Shaping a minibinder for a DUF4375 protein surface

A protein surface that mixes oily and charged side chains asks two things of a binder. The oily groups need a close-fitting cover, while the polar groups beside them need either access to water or a partner to replace it. The site considered here, on a DUF4375 domain-containing protein from Bacillales, poses this problem, with aromatic rings lying among acids, amides and a lysine.

The target sequence, which may be one domain of the protein, is: MELMDELTDAYLDNNFEHPYYLDLYTGQIILNMDEGYTGEPGIDWDDEESEERFIGIPKIDSNEAFYVMTKFAQRTEFDPEDKLFDALNGYKPFRRFKDTLYELNLWDEWNKFESKFAEDAILSWMEQYELNYDELKEKYKNNHPFHK

The starting design, a helical minibinder of 89 residues, is: SNKEKSKRLINRAIVYARIAYGNDMDPEELKRLKKAEKTAVLSEENIKKLEEYVNKLMELEDEAFSGGDKEEVKKKAKEYVEKILELTQ

In silico complex, binder last:
Amino acid sequence: MELMDELTDAYLDNNFEHPYYLDLYTGQIILNMDEGYTGEPGIDWDDEESEERFIGIPKIDSNEAFYVMTKFAQRTEFDPEDKLFDALNGYKPFRRFKDTLYELNLWDEWNKFESKFAEDAILSWMEQYELNYDELKEKYKNNHPFHK
Amino acid sequence: SNKEKSKRLINRAIVYARIAYGNDMDPEELKRLKKAEKTAVLSEENIKKLEEYVNKLMELEDEAFSGGDKEEVKKKAKEYVEKILELTQ
């Protein structure tokens, strides 16, 4: 498992009840929820270092999700009859889009496309906040349990 | 057929316009576009013009997403939507 995999999973988890933070000291990702739910203490915002140490990981919003779906739909090899565009113009477009992916057997292609978009968004966010991905990746490796 | 081709192009235009407008699309304008999608019959010359306008909307969608001036993008998108509606009457 790589740091980018966890960052993109956090970005794509479009549930605002799941607040993910990146720990800039360790490269670890923290789901900042009540201890009774996670079994782990949340971030102590009364600690003076917390605001410098933890940064909120961005989440995809509805406009970005719709945009990514339109870019996938533009691929003629996946959707020669524009069934994905029909879904996006219909009622409950996100649900219909995903149902159409199932009908067309395009889930794997979509997952790869969506993950690439999420990676690009994470890298752009890191650049905006002057975060060094390679440095954080090394911290992640040093503070992540060795994989068996 | 020209009718099927115009239907696809207008269907794509609606999707691109929604992004360029950022959810500000007038329900009456959307209704006019959906009607044109179902009913328009265009010459081959006018289908080429439609393709041009749809490509411009696609470029505006990308500009809106890439941090372009939202009000300027929306203004231009409205102009191309009106051109499409005029072309299909």

The structures, and the verdicts on whether a change strengthens, weakens or preserves binding, are computed rather than measured. Each candidate is made by substitution in the binder, starting from the best design so far, and is compared with that design.

The first candidate carries K34Q, in the binder's second helix, where Lys34 donates a hydrogen bond to the backbone of target Asn89. The substitution is predicted to leave the stability of the complex about the same. Gln34 finds no lasting contact with the target, which suggests that the lysine's hydrogen bond is worth little. The starting design stays in place.

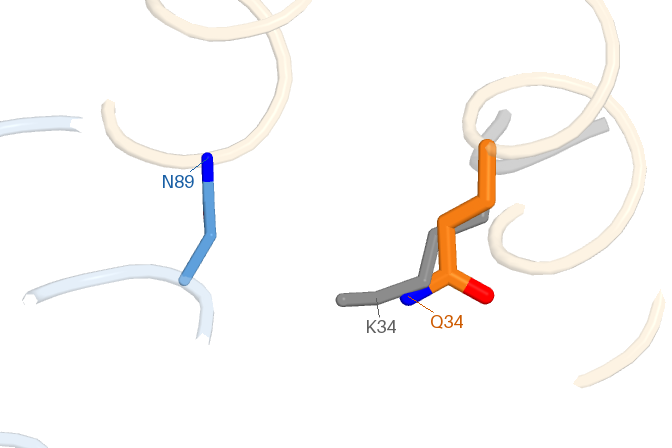
K34Q beside target Asn89, with the old side chain in gray, the new one in orange and the target in blue. Each close-up shows one of several predicted models, with close polar atoms joined by dashes; the text counts only contacts that most of the models share.

V15M changes the first helix, where binder Val15 rests against target Phe66, Thr70 and Phe85. It is predicted to destabilize the complex strongly, and it is dropped. No reliable bound arrangement emerges, so the methionine's contacts are unknown. A reasonable inference is that compact valine fits the space between the helix and these residues, while a longer side chain holds the surfaces apart.

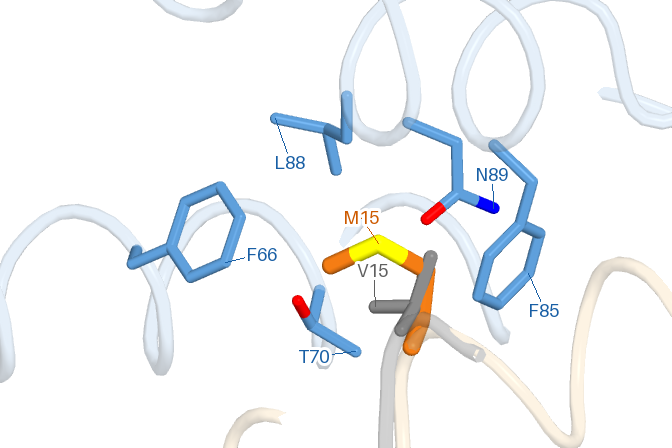
V15M with target Phe66, Thr70, Phe85, Leu88 and Asn89.

The next candidate pairs D62W with F65L in the third helix. Binder Asp62 hydrogen-bonds to target Tyr67 and forms a salt bridge with Lys71, while binder Phe65 lies against target Glu64, Tyr67 and Phe117. Strong destabilization is predicted, with no trustworthy model of the complex, and neither substitution is kept. A bulky indole may sit badly where a small acid was, or leucine may be a poor stand-in for the ring, but the two effects cannot be separated.

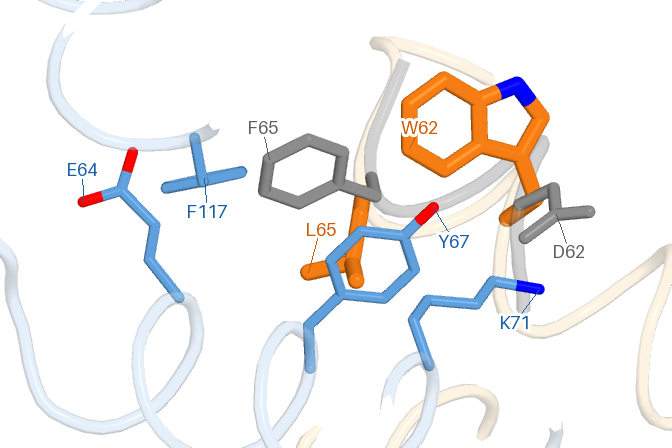
D62W and F65L with target Glu64, Tyr67, Lys71 and Phe117.

N11H and N23S replace two binder asparagines. Asn11, in the first helix, hydrogen-bonds to target Asp86 and Asn89, and Asn23, in the following loop, does so to target Asn63. Together the substitutions are predicted to destabilize the complex, so they are set aside. His11 still bonds to target Asp86 and leans on it but loses Asn89, and Ser23 has no steady partner. New contacts elsewhere, including a hydrogen bond from binder Glu61 to target Gln74, apparently fail to make up for the lost amide bonds.

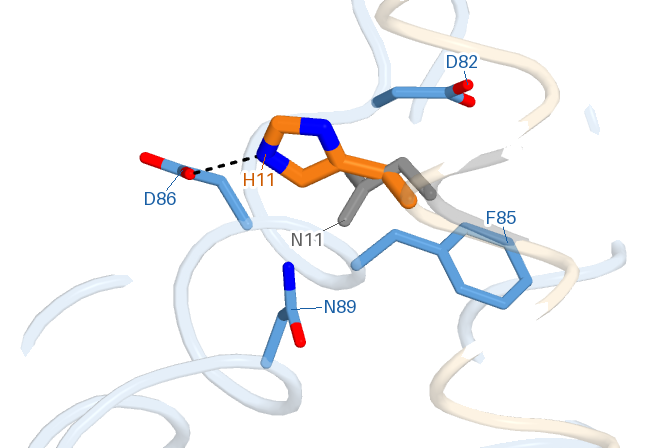
N11H with target Asp82, Phe85, Asp86 and Asn89.

D62Q puts a neutral amide in place of binder Asp62, the partner of target Tyr67 and Lys71. Predicted stability is essentially unchanged, and the starting design remains the best design so far. Gln62 only grazes those two residues, so the aspartate's hydrogen bond and salt bridge seem dispensable. Salt bridges often yield little net gain, because both charges give up water to form them.

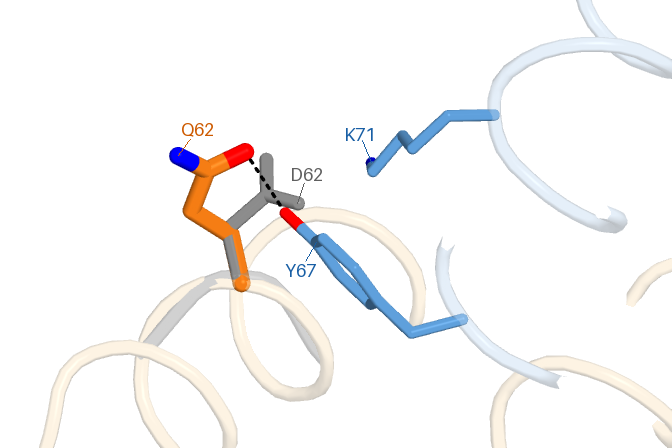
D62Q with target Tyr67 and Lys71.

In the first helix, R8Y replaces binder Arg8, which only brushes target Pro80 and Asp82. The complex is predicted to be much less stable, and the candidate is discarded. The binder can no longer be placed with confidence, a result that the arginine's slight contacts do not explain. One possibility is that its positive charge attracts the acidic target loop containing Glu81 and Asp82 from a distance.

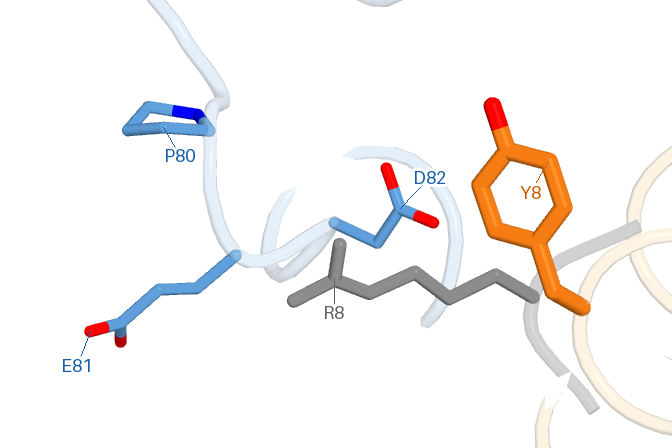
R8Y with target Pro80, Glu81 and Asp82.

R12K and Y16F lie farther along that helix. Binder Arg12 forms a salt bridge with target Asp82 and lies against Phe85. Binder Tyr16 touches target Phe85 and Gln74 and hydrogen-bonds to the latter. This pair is predicted to destabilize the complex severely and is not kept. There is no dependable structure to inspect, but lysine lacks arginine's flat guanidinium group and phenylalanine lacks tyrosine's hydroxyl. Either loss could matter, even though the charge and the ring survive.

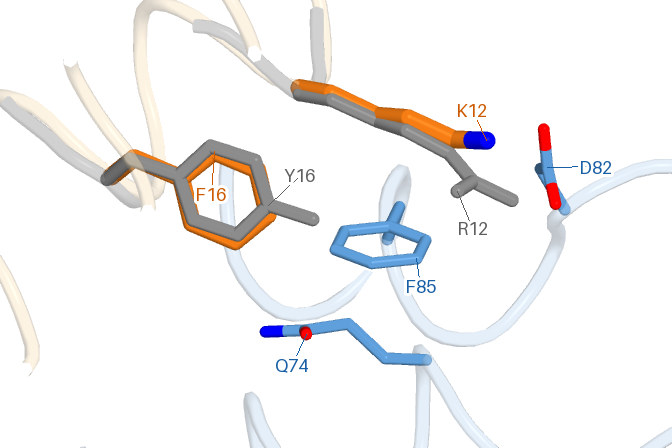
R12K and Y16F with target Gln74, Asp82 and Phe85.

Another first-helix candidate combines K7R and R18T. Binder Lys7 has no steady contact with the target, and binder Arg18 hydrogen-bonds to the backbone of target Leu88. The combination is predicted to stabilize the complex and becomes the best design so far. Arg7 forms a salt bridge with target Asp86, while Thr18 gives up the backbone bond. Other contacts shift too: binder Arg8 settles against target Glu81, and binder Glu61 loses its salt bridge with target Lys71. Arginine's longer reach toward Asp86 is a plausible source of the gain, although neither substitution is tested alone.

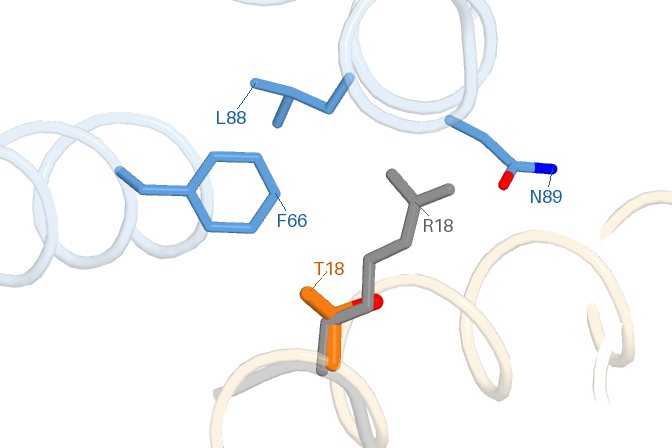
R18T with target Phe66, Leu88 and Asn89.

On this new background, F65W enlarges the binder ring that meets target Glu64, Tyr67 and Phe117. The prediction is a destabilized complex, so phenylalanine stays. Trp65 keeps target Glu64 and Tyr67 and trades Phe117 for Asn63. The contacts alone give no clear reason, but the larger, rigid ring may be harder to seat.

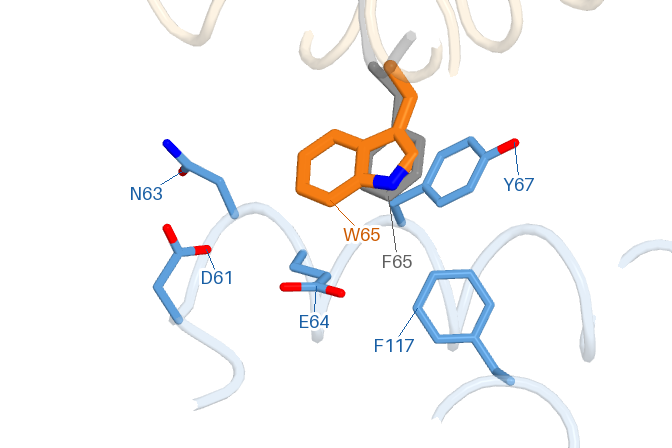
F65W with target Asp61, Asn63, Glu64, Tyr67 and Phe117.

R8Y now appears together with N23K. In the best design so far, binder Arg8 hydrogen-bonds to the backbone of target Pro80 and lies along Glu81 and Asp82, and binder Asn23 bonds to target Asn63. These substitutions are predicted to destabilize the complex greatly, and both are dropped. No credible binding geometry is found. Losing the positive charge beside the acidic loop is again a possible cause, though Lys23 may contribute.

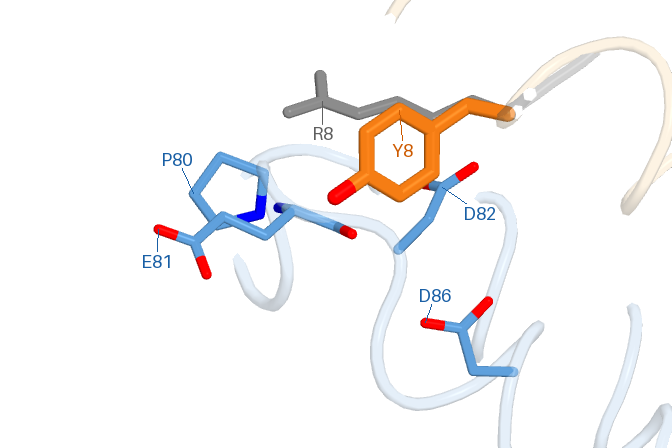
R8Y, laid onto the earlier design's pose, with target Pro80, Glu81, Asp82 and Asp86.

A64Y adds a ring to the third helix at binder Ala64, which has no regular contact with the target. Stabilization is predicted, and the substitution joins K7R and R18T in the best design so far. Tyr64 itself only skims target Asn63. Meanwhile, binder Thr18 comes to rest on target Phe66, and binder Phe65 exchanges target Phe117 for Asn63. The benefit may therefore be indirect, arising from a small change in how the binder sits.

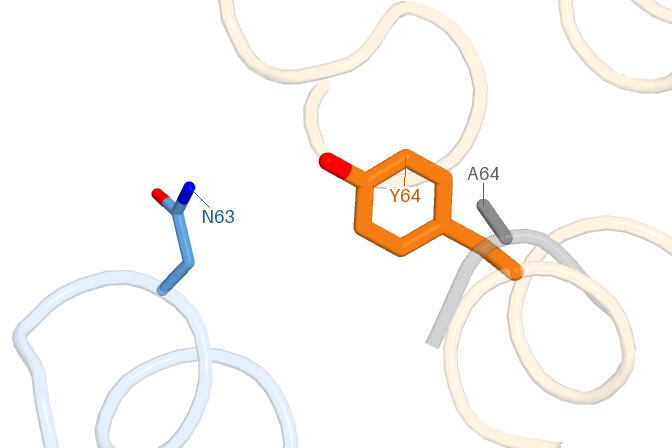
A64Y beside target Asn63.

Next door, F65M replaces binder Phe65, which now touches target Asn63, Glu64 and Tyr67. The substitution is predicted to stabilize the complex and is carried forward. Met65 touches the same residues, and binder Glu61 gains packing against target Thr70. A flexible, unbranched side chain probably follows this partly polar surface better than a rigid ring does, which would also fit the result with tryptophan.

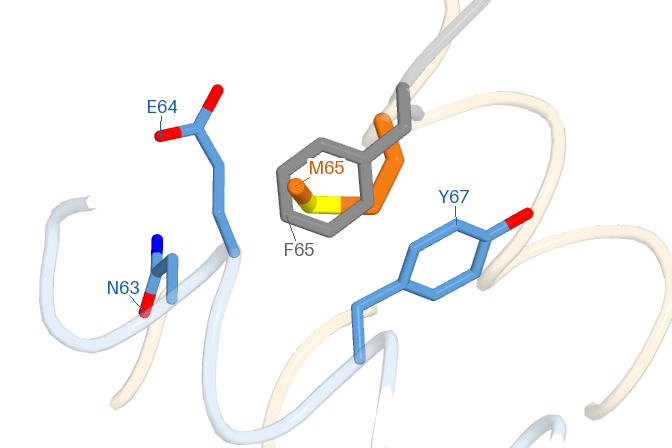
F65M with target Asn63, Glu64 and Tyr67.

V15H and Y16M return to the first helix. Binder Val15 is by now surrounded by target Phe66, Thr70, Phe85, Leu88 and Asn89, and binder Tyr16 lies against target Gln74 and Phe85. A large destabilization is predicted, and the pair is rejected. The modelling offers no reliable placement of the binder. Histidine is larger and more polar than valine, so crowding is plausible, as it is for methionine at that position, but losing the tyrosine ring may also hurt.

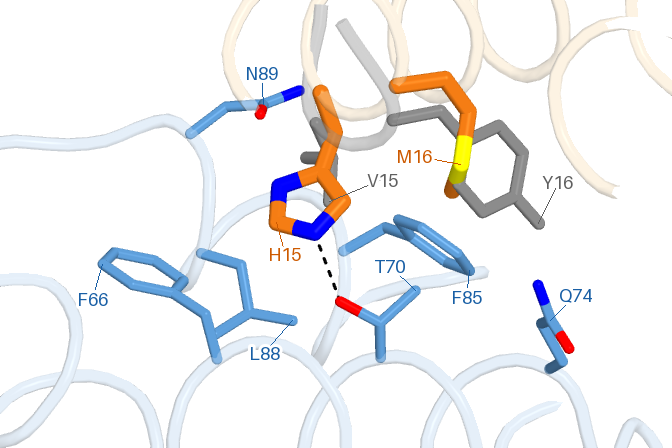
V15H and Y16M with target Phe66, Thr70, Gln74, Phe85, Leu88 and Asn89.

R7Y and N11D both alter partners of target Asp86. Binder Arg7 forms a salt bridge with it, and binder Asn11 hydrogen-bonds to it, as well as to target Asn89 and the backbone of Phe85. The candidate is predicted to destabilize the complex strongly and goes no further. Its contacts cannot be read with confidence. Removing a positive charge while placing a negative one beside the target's aspartate likely turns attraction into repulsion, though each substitution's share is unknown.

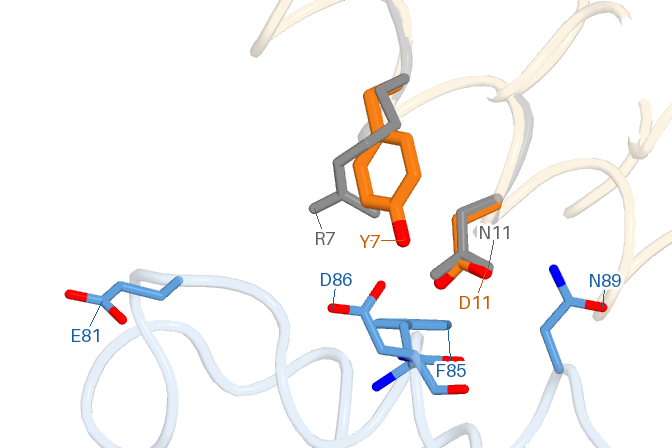
R7Y and N11D, laid onto the earlier design's pose, with target Glu81, Phe85, Asp86 and Asn89.

R8N puts a small, neutral amide where binder Arg8 rests against target Glu81 and Asp82. The complex is predicted to be sharply destabilized, so the arginine is retained. Again no convincing bound structure appears. Since both small asparagine and large tyrosine fare badly, bulk alone is an unlikely cause, and the position more probably needs arginine's charge or reach.

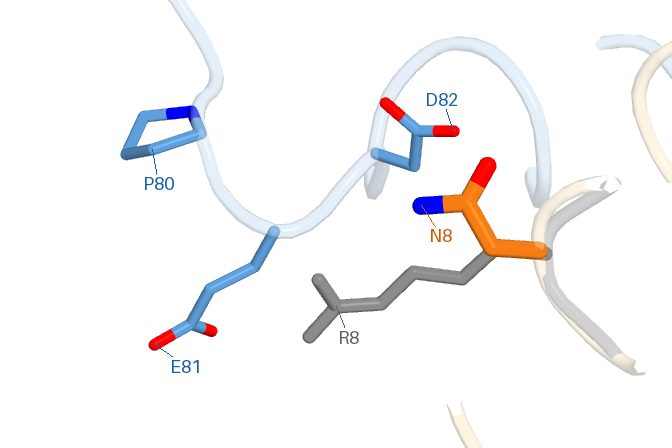
R8N, laid onto the earlier design's pose, with target Pro80, Glu81 and Asp82.

I14M and E61A change the first and third helices. Binder Ile14 touches target Asn89, while binder Glu61 lies against target Tyr67 and Thr70 and hydrogen-bonds to the threonine. The pair is predicted neither to stabilize nor to destabilize the complex appreciably, and it is not adopted. Met14 still meets target Asn89, but Ala61 scarcely reaches Tyr67. Binder Tyr16 and Ile19 now contact target Thr70, which may offset the loss of the glutamate.

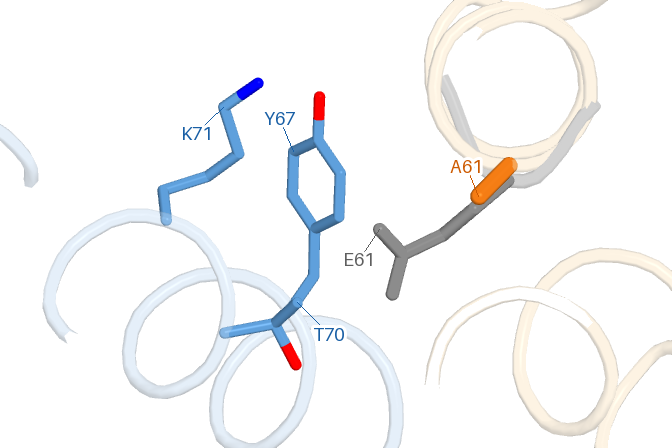
E61A with target Tyr67, Thr70 and Lys71.

The best design overall carries K7R, R18T, A64Y and F65M. Together they are predicted to stabilize the complex greatly relative to the start, and the interface is modelled with confidence.

Its sequence is: SNKEKSRRLINRAIVYATIAYGNDMDPEELKRLKKAEKTAVLSEENIKKLEEYVNKLMELEDEYMSGGDKEEVKKKAKEYVEKILELTQ

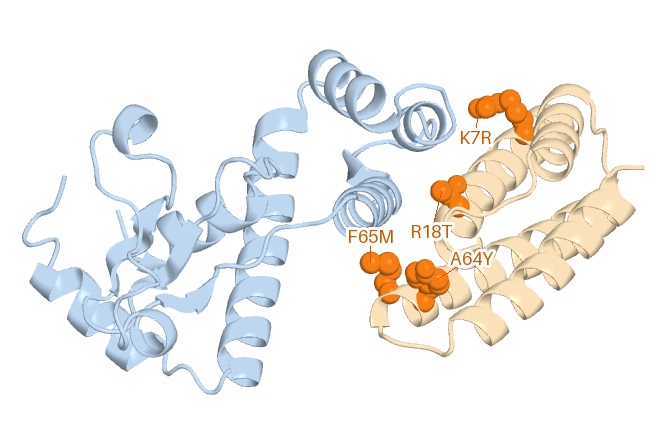
The whole final complex, with the target in pale blue, the binder in pale orange and the side chains changed by K7R, R18T, A64Y and F65M as orange spheres.

The predictions favor a binder whose first helix brings compact nonpolar side chains to the target's aromatic patch. Binder Val15 sits among target Phe66, Thr70 and Phe85, with binder Tyr16, Thr18 and Ile19 covering the surface nearby. Facing the target's acids, Glu81, Asp82 and Asp86, they favor arginines at binder positions 7, 8 and 12, with the cleanest evidence for position 8. Binder Asn11 supplies a neutral amide that links target Asp86 and Asn89.

On the third helix, the predictions favor tyrosine at binder position 64 and flexible methionine at 65, against target Asn63, Glu64 and Tyr67. Binder positions 14, 34, 61 and 62 each tolerate at least one alternative. The changes to avoid, by these predictions, are a larger side chain at 15, tryptophan at 65, and the loss of arginine at 8. Paired substitutions also argue, less directly, against an acid at 11 and against disturbing binder Arg12 and Tyr16 together, even with their closest chemical relatives.